# Fitting a nanobody to a strand edge of DsrE

The site on the bacterial sulfur reduction protein DsrE poses a mixed chemical problem. Exposed backbone needs hydrogen-bond partners, nearby hydrophobic side chains need cover, and charged residues lie among them. Structures and binding changes here all come from computer prediction, not from experiment.

Target sequence: MEIDKELERKIQSSPLFATESDKSSDITLLISSQSIGSGDEMLGKRLMYSFLYSLTEMPPRIKSIILLNEGVKLAFMGAKTIEPLSVLLDAHVAVFVCEESIHHYGASLKLTVGRAVNMYTITNMIITAQRVITV

Starting nanobody: QVQLQESGGGLVQAGGSLRLSCAASGTTGSITESGWYRQAPGKEREFVAAISIDGDTDYADSVKGRFTISRDNAKNTVYLQMNSLKPEDTAVYYCAVVVQNAETGFNRIYWGQGTQVTVSS

Numbering runs sequentially along each chain, and residues belong to the binder unless marked as the target's.

At the start, CDR3 lies along the target backbone, with N107 bonding to target G114 and I109 to target T112. F106 sits among target L89, A94, V95 and F96, and R108 forms a salt bridge with target D90. Y37, F47 and A50 gather around target M77. Each design is compared with its parent, the best design so far.

## D58→E and I109→L

The variant with D58→E and I109→L is predicted to bind about as well as the parent, which is kept. In CDR3, leucine holds the backbone bond to target T112 but moves its packing to target M77 and I82. Position 58 in CDR2 only grazes the target with either acid. Y37 loses its hydrogen bond to target G78, so gains and losses may cancel.

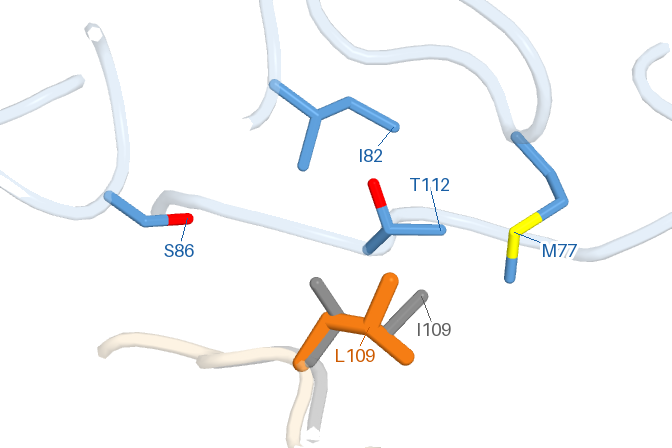
I109→L beside target M77, I82 and T112, with the old side chain gray, the new one orange and target residues blue. Only one of the repeated predictions is pictured each time, with dashes for its possible hydrogen bonds; the discussion ignores those that don't recur across predictions.

## D56→F and N107→Q

Consider D56→F with N107→Q. Predicted affinity falls far below the parent's. D56 in CDR2 has no consistent contact to lose, whereas N107 rests against target V113 and pairs with the G114 backbone. Glutamine's extra methylene may fit poorly there, but the variant cannot be placed reliably enough to tell.

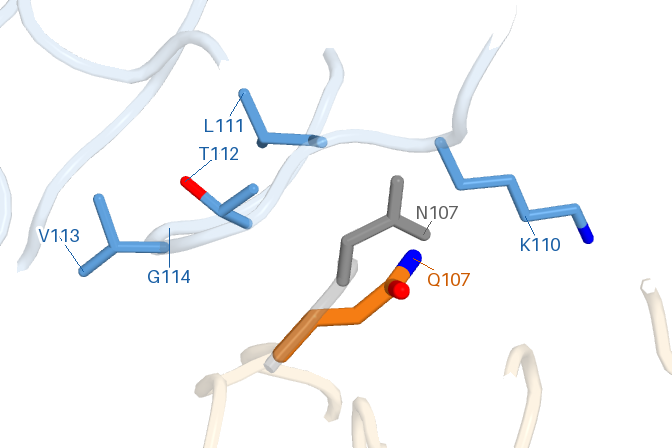
N107→Q beside target residues K110 to G114.

## T57→Q, T104→L and N107→Q

When T57→Q, T104→L and N107→Q enter the parent, modelled binding is greatly weakened. No dependable binding geometry emerges. In the parent, T57 has no lasting partner, while the T104 backbone bonds to target R115. The return of Q107 makes it a suspect, though it is again in company.

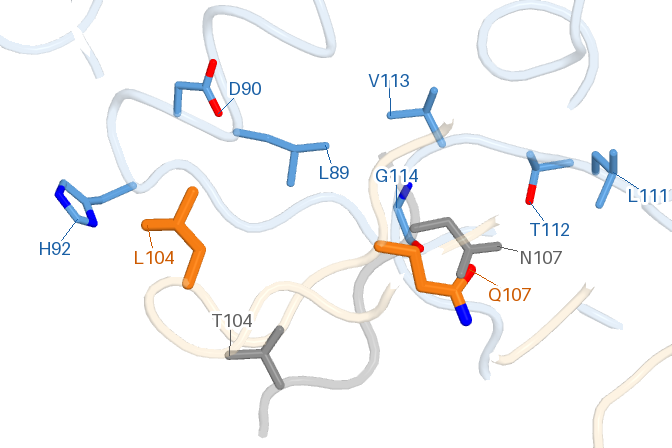
N107→Q and T104→L, with target L89, D90 and L111 to G114.

## E33→V, A50→W and T104→M

Together, E33→V, A50→W and T104→M are computed to destabilize binding. Valine in CDR1 trades a hydrogen bond to the target K110 backbone for contact with target M77. Tryptophan in CDR2 reaches both residues, but position 104 loses its bond to target R115, and I109 lets go of target T112. Added bulk may be unseating CDR3.

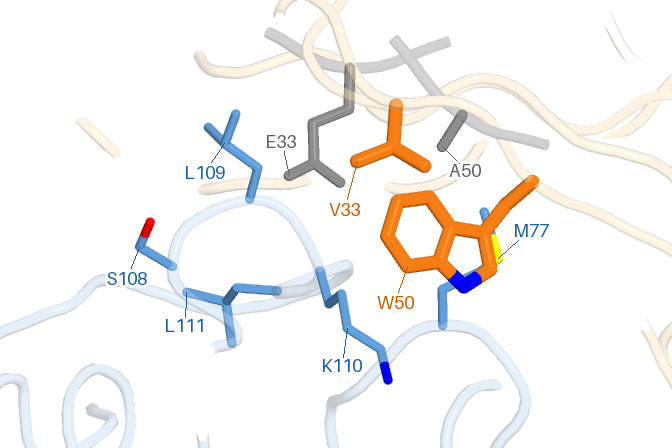
E33→V and A50→W near target M77, L109 and K110.

## S52→H, V98→I and G105→Y

Where S52→H, V98→I and G105→Y are made, predicted affinity is roughly preserved, and the parent stays. Histidine finds target K110, tyrosine lies against target R115, and isoleucine covers target T112 as valine does. However, the nanobody shifts, losing the E44 salt bridge to target K80, the Y37 bond to target G78 and N107's contact with target V113. That plausibly offsets the new packing.

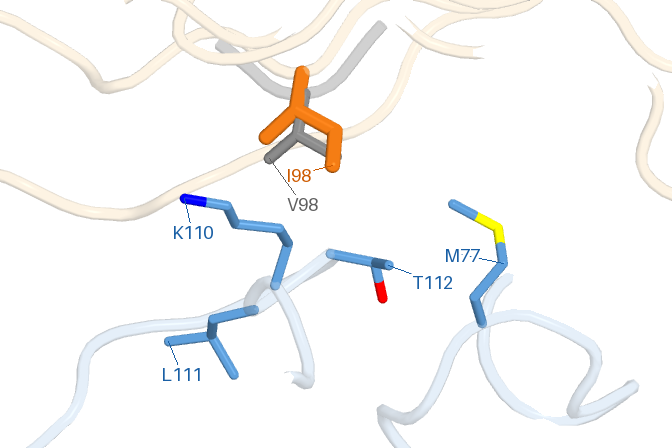
V98→I beside target M77 and T112.

## T104→W and R108→Q

The variant carrying T104→W and R108→Q is predicted to be a much weaker binder than the parent. Neutral glutamine cannot reproduce arginine's salt bridge with target D90, and tryptophan adds a large ring where the backbone meets target R115. Either could hurt, and the modelled complex is too uncertain to separate them.

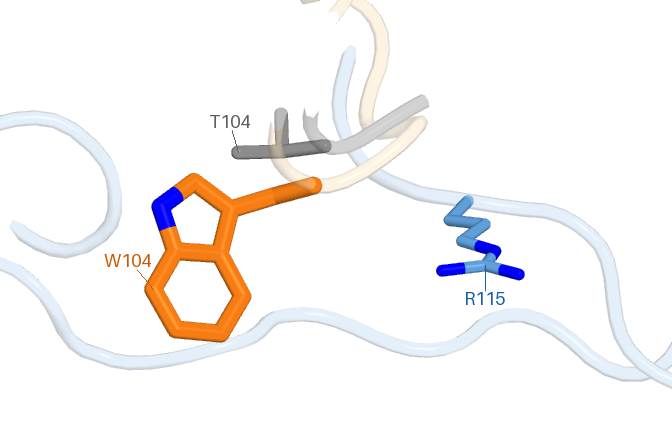
T104→W near target R115, with the variant laid onto the parent's pose.

## A50→P and N107→E

Take A50→P with N107→E. Expected affinity is sharply lowered, and the nanobody finds no convincing position. Proline removes a backbone NH and may distort the strand facing target M77. Glutamate brings extra length and a charge beside target V113, where shedding water could be costly.

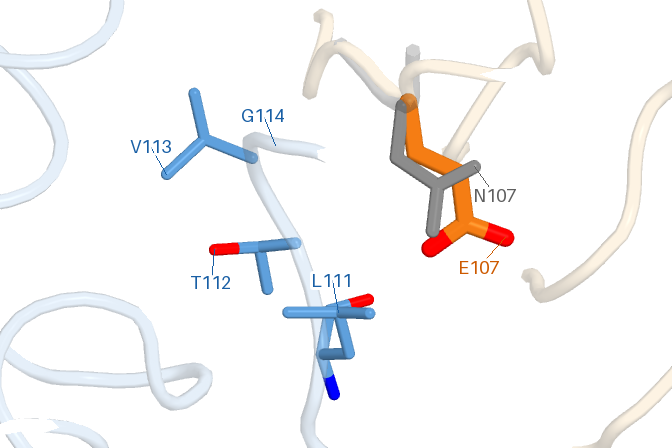
N107→E overlaid on the parent's pose, beside target V113 and G114.

## S52→R, T104→Q and I109→L

When S52→R, T104→Q and I109→L are introduced, predicted binding is weakened. Arginine gains contact with target L109, and glutamine keeps the backbone bond to target R115. The new leucine again turns toward target M77 and I82 while bonding to target T112. These contacts do not explain the decline.

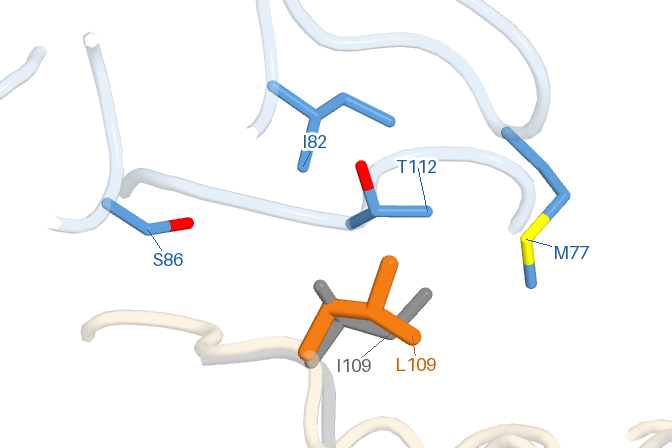
I109→L among target M77, I82, S86 and T112.

## E33→V and G105→Q

The pair E33→V and G105→Q is computed to stabilize binding, and this design becomes the parent. Valine again exchanges the bond to target K110 for hydrophobic contact with target M77. Glutamine lays a side chain along target R115, which glycine only brushes. N107 also gains a hydrogen bond to the target G114 backbone, and R108 reaches target L89. CDR3 appears better seated, though neither replacement can take sole credit.

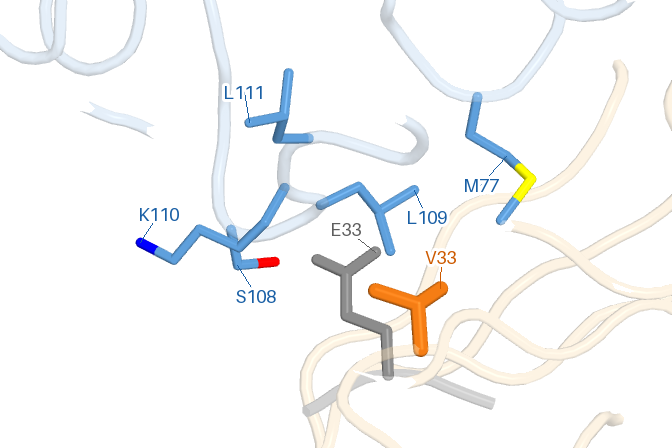
E33→V beside target M77 and K110.

## T104→L, Q105→L and I109→K

With T104→L, Q105→L and I109→K, modelled affinity drops steeply. There is no trustworthy structure to inspect. In the parent, I109 fits against target I82 and T112, a largely nonpolar spot that probably suits lysine's charge badly. The two leucines, both at positions facing target R115, may contribute too.

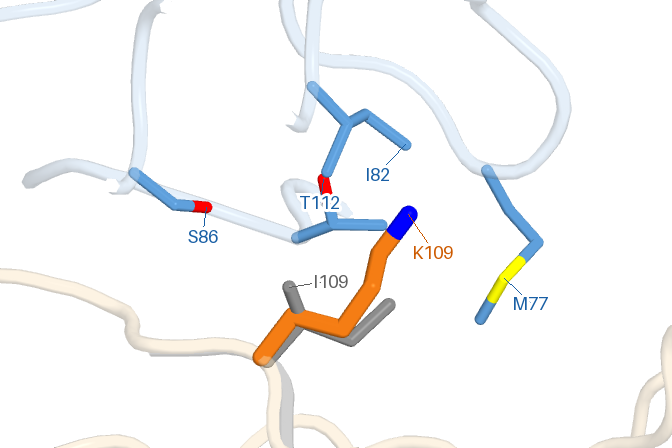
I109→K laid onto the parent's pose, near target M77, I82 and T112.

## T104→S, F106→L and R108→Q

The T104→S, F106→L and R108→Q variant is expected to bind far more weakly than the parent. Of the broad surface beneath the phenylalanine ring, leucine retains only target G114. Glutamine reduces the salt bridge with target D90 to a hydrogen bond and leaves target L89, while serine loses the backbone bond to target R115. The nanobody shifts, as though CDR3 has lost its anchor.

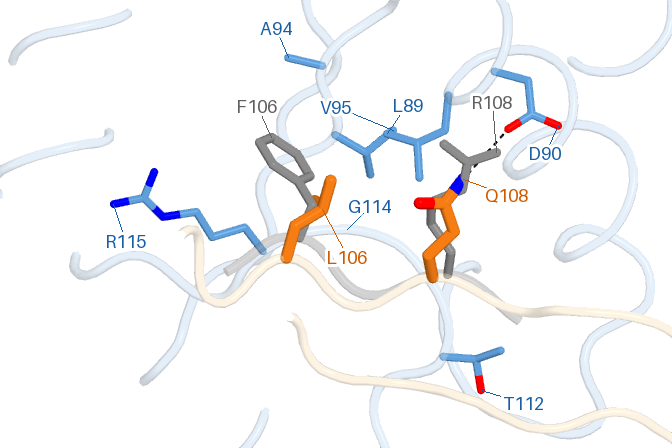
F106→L and R108→Q with target L89, D90, A94 and G114.

## D56→Y, E103→R and N107→T

Consider D56→Y, E103→R and N107→T. Computed affinity is greatly lowered, and the binding geometry becomes uncertain. In the parent, D56 touches target S108, E103 has no regular partner, and N107 bonds to target G114 through both backbone and side chain. Branched, shorter threonine may be unable to match that arrangement.

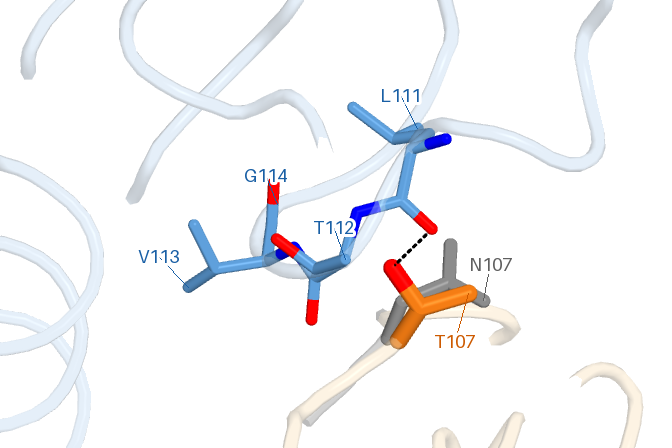
N107→T beside target residues L111 to G114.

## S52→K and D56→S

When S52→K and D56→S are introduced into CDR2, predicted binding is severely weakened. Lysine lies against target L109 and K110, while serine gives up target S108. Y37 leaves target M77 and G78, although F47 picks up the latter. Adding a positive charge and removing a negative one near target K110 may be unfavorable, which would also fit the earlier decline with R52.

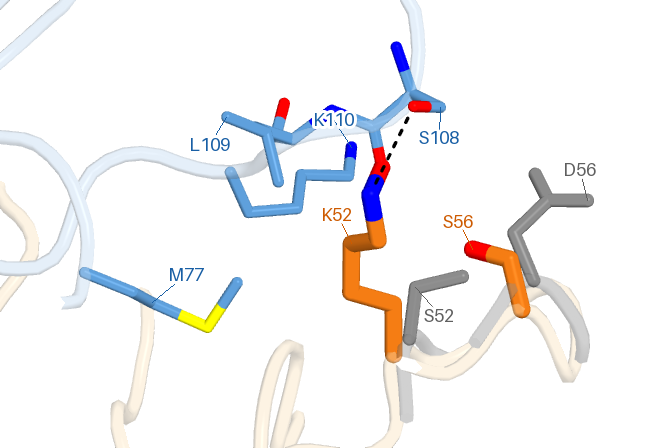
S52→K and D56→S near target S108, L109 and K110.

## I109→L

Where I109→L is made alone, predicted affinity slips. Isoleucine fits against target I82 and T112 and bonds to the latter's backbone, whereas leucine here merely skims both. The two are isomers, so branching probably matters: leucine gives up close packing on target T112 in each design that carries it.

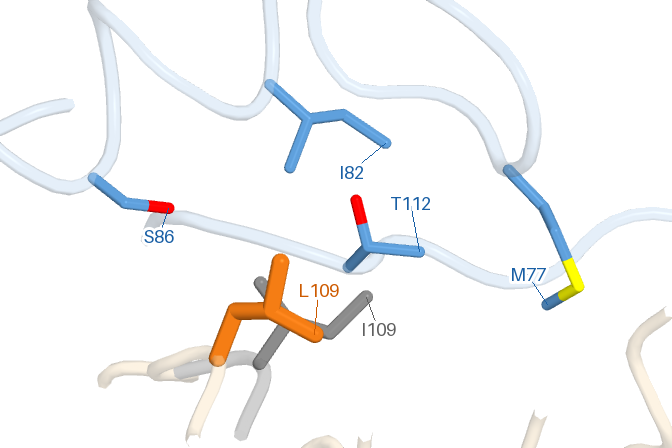
I109→L beside target I82 and T112.

## V33→Q

The V33→Q variant is predicted to be a stronger binder than the parent, and takes its place. Glutamine keeps valine's contact with target M77, lies against target K110 and restores the hydrogen bond to that residue's backbone. It seems to combine the useful features of valine and the original glutamate without carrying a charge. Nearby, D54 gains a salt bridge with target K110, and F47 takes over from Y37 against target G78.

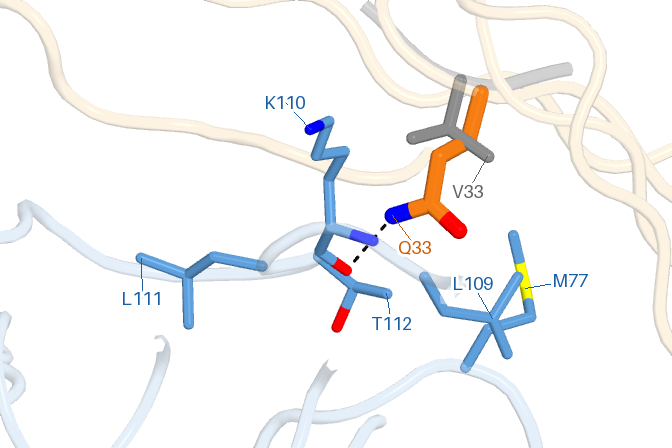
V33→Q beside target M77 and L109 to T112.

## D58→Y, Q105→L and N107→H

Now take D58→Y, Q105→L and N107→H. Modelled affinity is raised, and all three are carried forward. Tyrosine leaves aspartate's contact with target L109 to span target M77 and K110, while leucine stays against target R115. Histidine preserves asparagine's hydrogen bonding to target G114 and extends its packing to target L111, perhaps because it offers a polar nitrogen on a compact ring. Q33 gains a bond to the target L109 backbone, although the D54 salt bridge goes. The gain belongs to the combination.

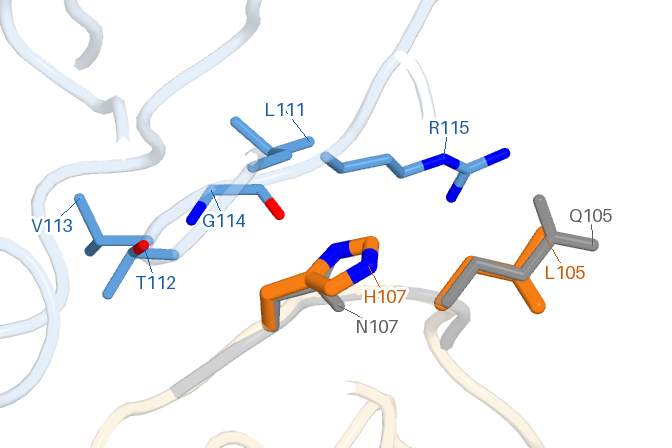
N107→H and Q105→L along target residues L111 to R115.

## Y58→F and L105→D

When Y58→F and L105→D are introduced, predicted binding is essentially unchanged, so the parent is retained. Phenylalanine holds target M77 but, lacking the hydroxyl, no longer reaches target K110. Aspartate rests against target R115 without forming a salt bridge. I53 loses target L109 and T104 loses its bond to target R115, at little apparent net cost.

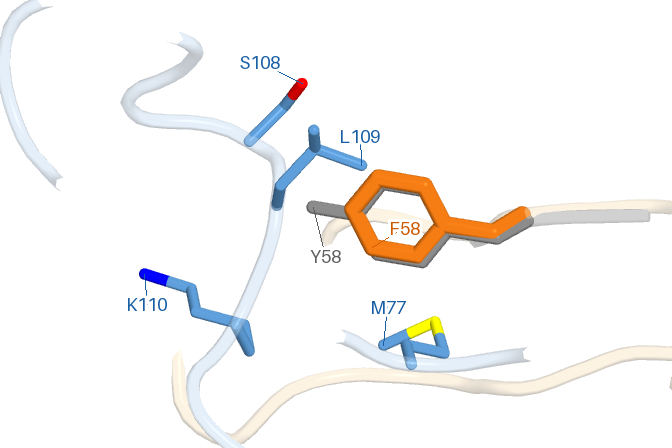
Y58→F near target M77, L109 and K110.

## The design carrying E33→Q, D58→Y, G105→L and N107→H

The best design overall carries these four replacements and is predicted to bind far better than the starting nanobody.

Final sequence: QVQLQESGGGLVQAGGSLRLSCAASGTTGSITQSGWYRQAPGKEREFVAAISIDGDTYYADSVKGRFTISRDNAKNTVYLQMNSLKPEDTAVYYCAVVVQNAETLFHRIYWGQGTQVTVSS

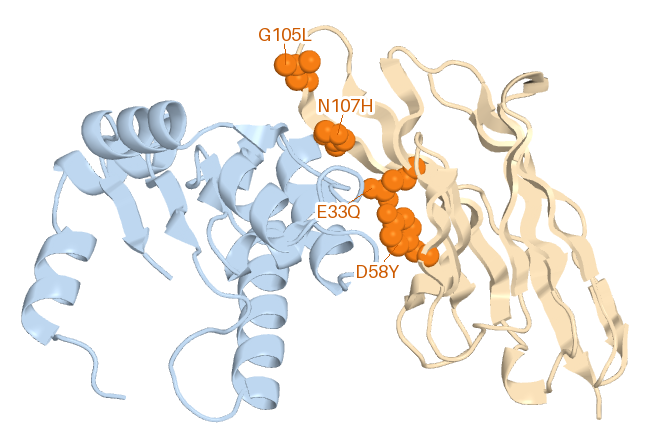
The final complex, with the target pale blue, the binder pale orange and side chains that differ from the start as orange spheres.

The predictions favor a CDR3 that follows the target backbone closely. They favor aromatic F106 over target L89, A94 and F96, and positive R108 opposite target D90, although neither is tested alone. Position 107 suits histidine or asparagine, which can bond to target G114, and position 109 suits isoleucine against target I82 and T112. Position 105 is permissive, with quite different side chains resting on target R115.

Outside CDR3, the clearest preference is glutamine at 33, which covers target M77 and, in the final design, hydrogen-bonds along target L109 to T112. An aromatic ring at 58 joins F47 and A50 around target M77, while framework E44 and R45 pair with target K80 and E83.

The predictions argue against leucine at 109. Less directly, because these changes come in combinations, they also discourage lysine at 109, a positive charge at 52, replacing T104, shrinking F106, neutralizing R108, and glutamine, glutamate or threonine at 107.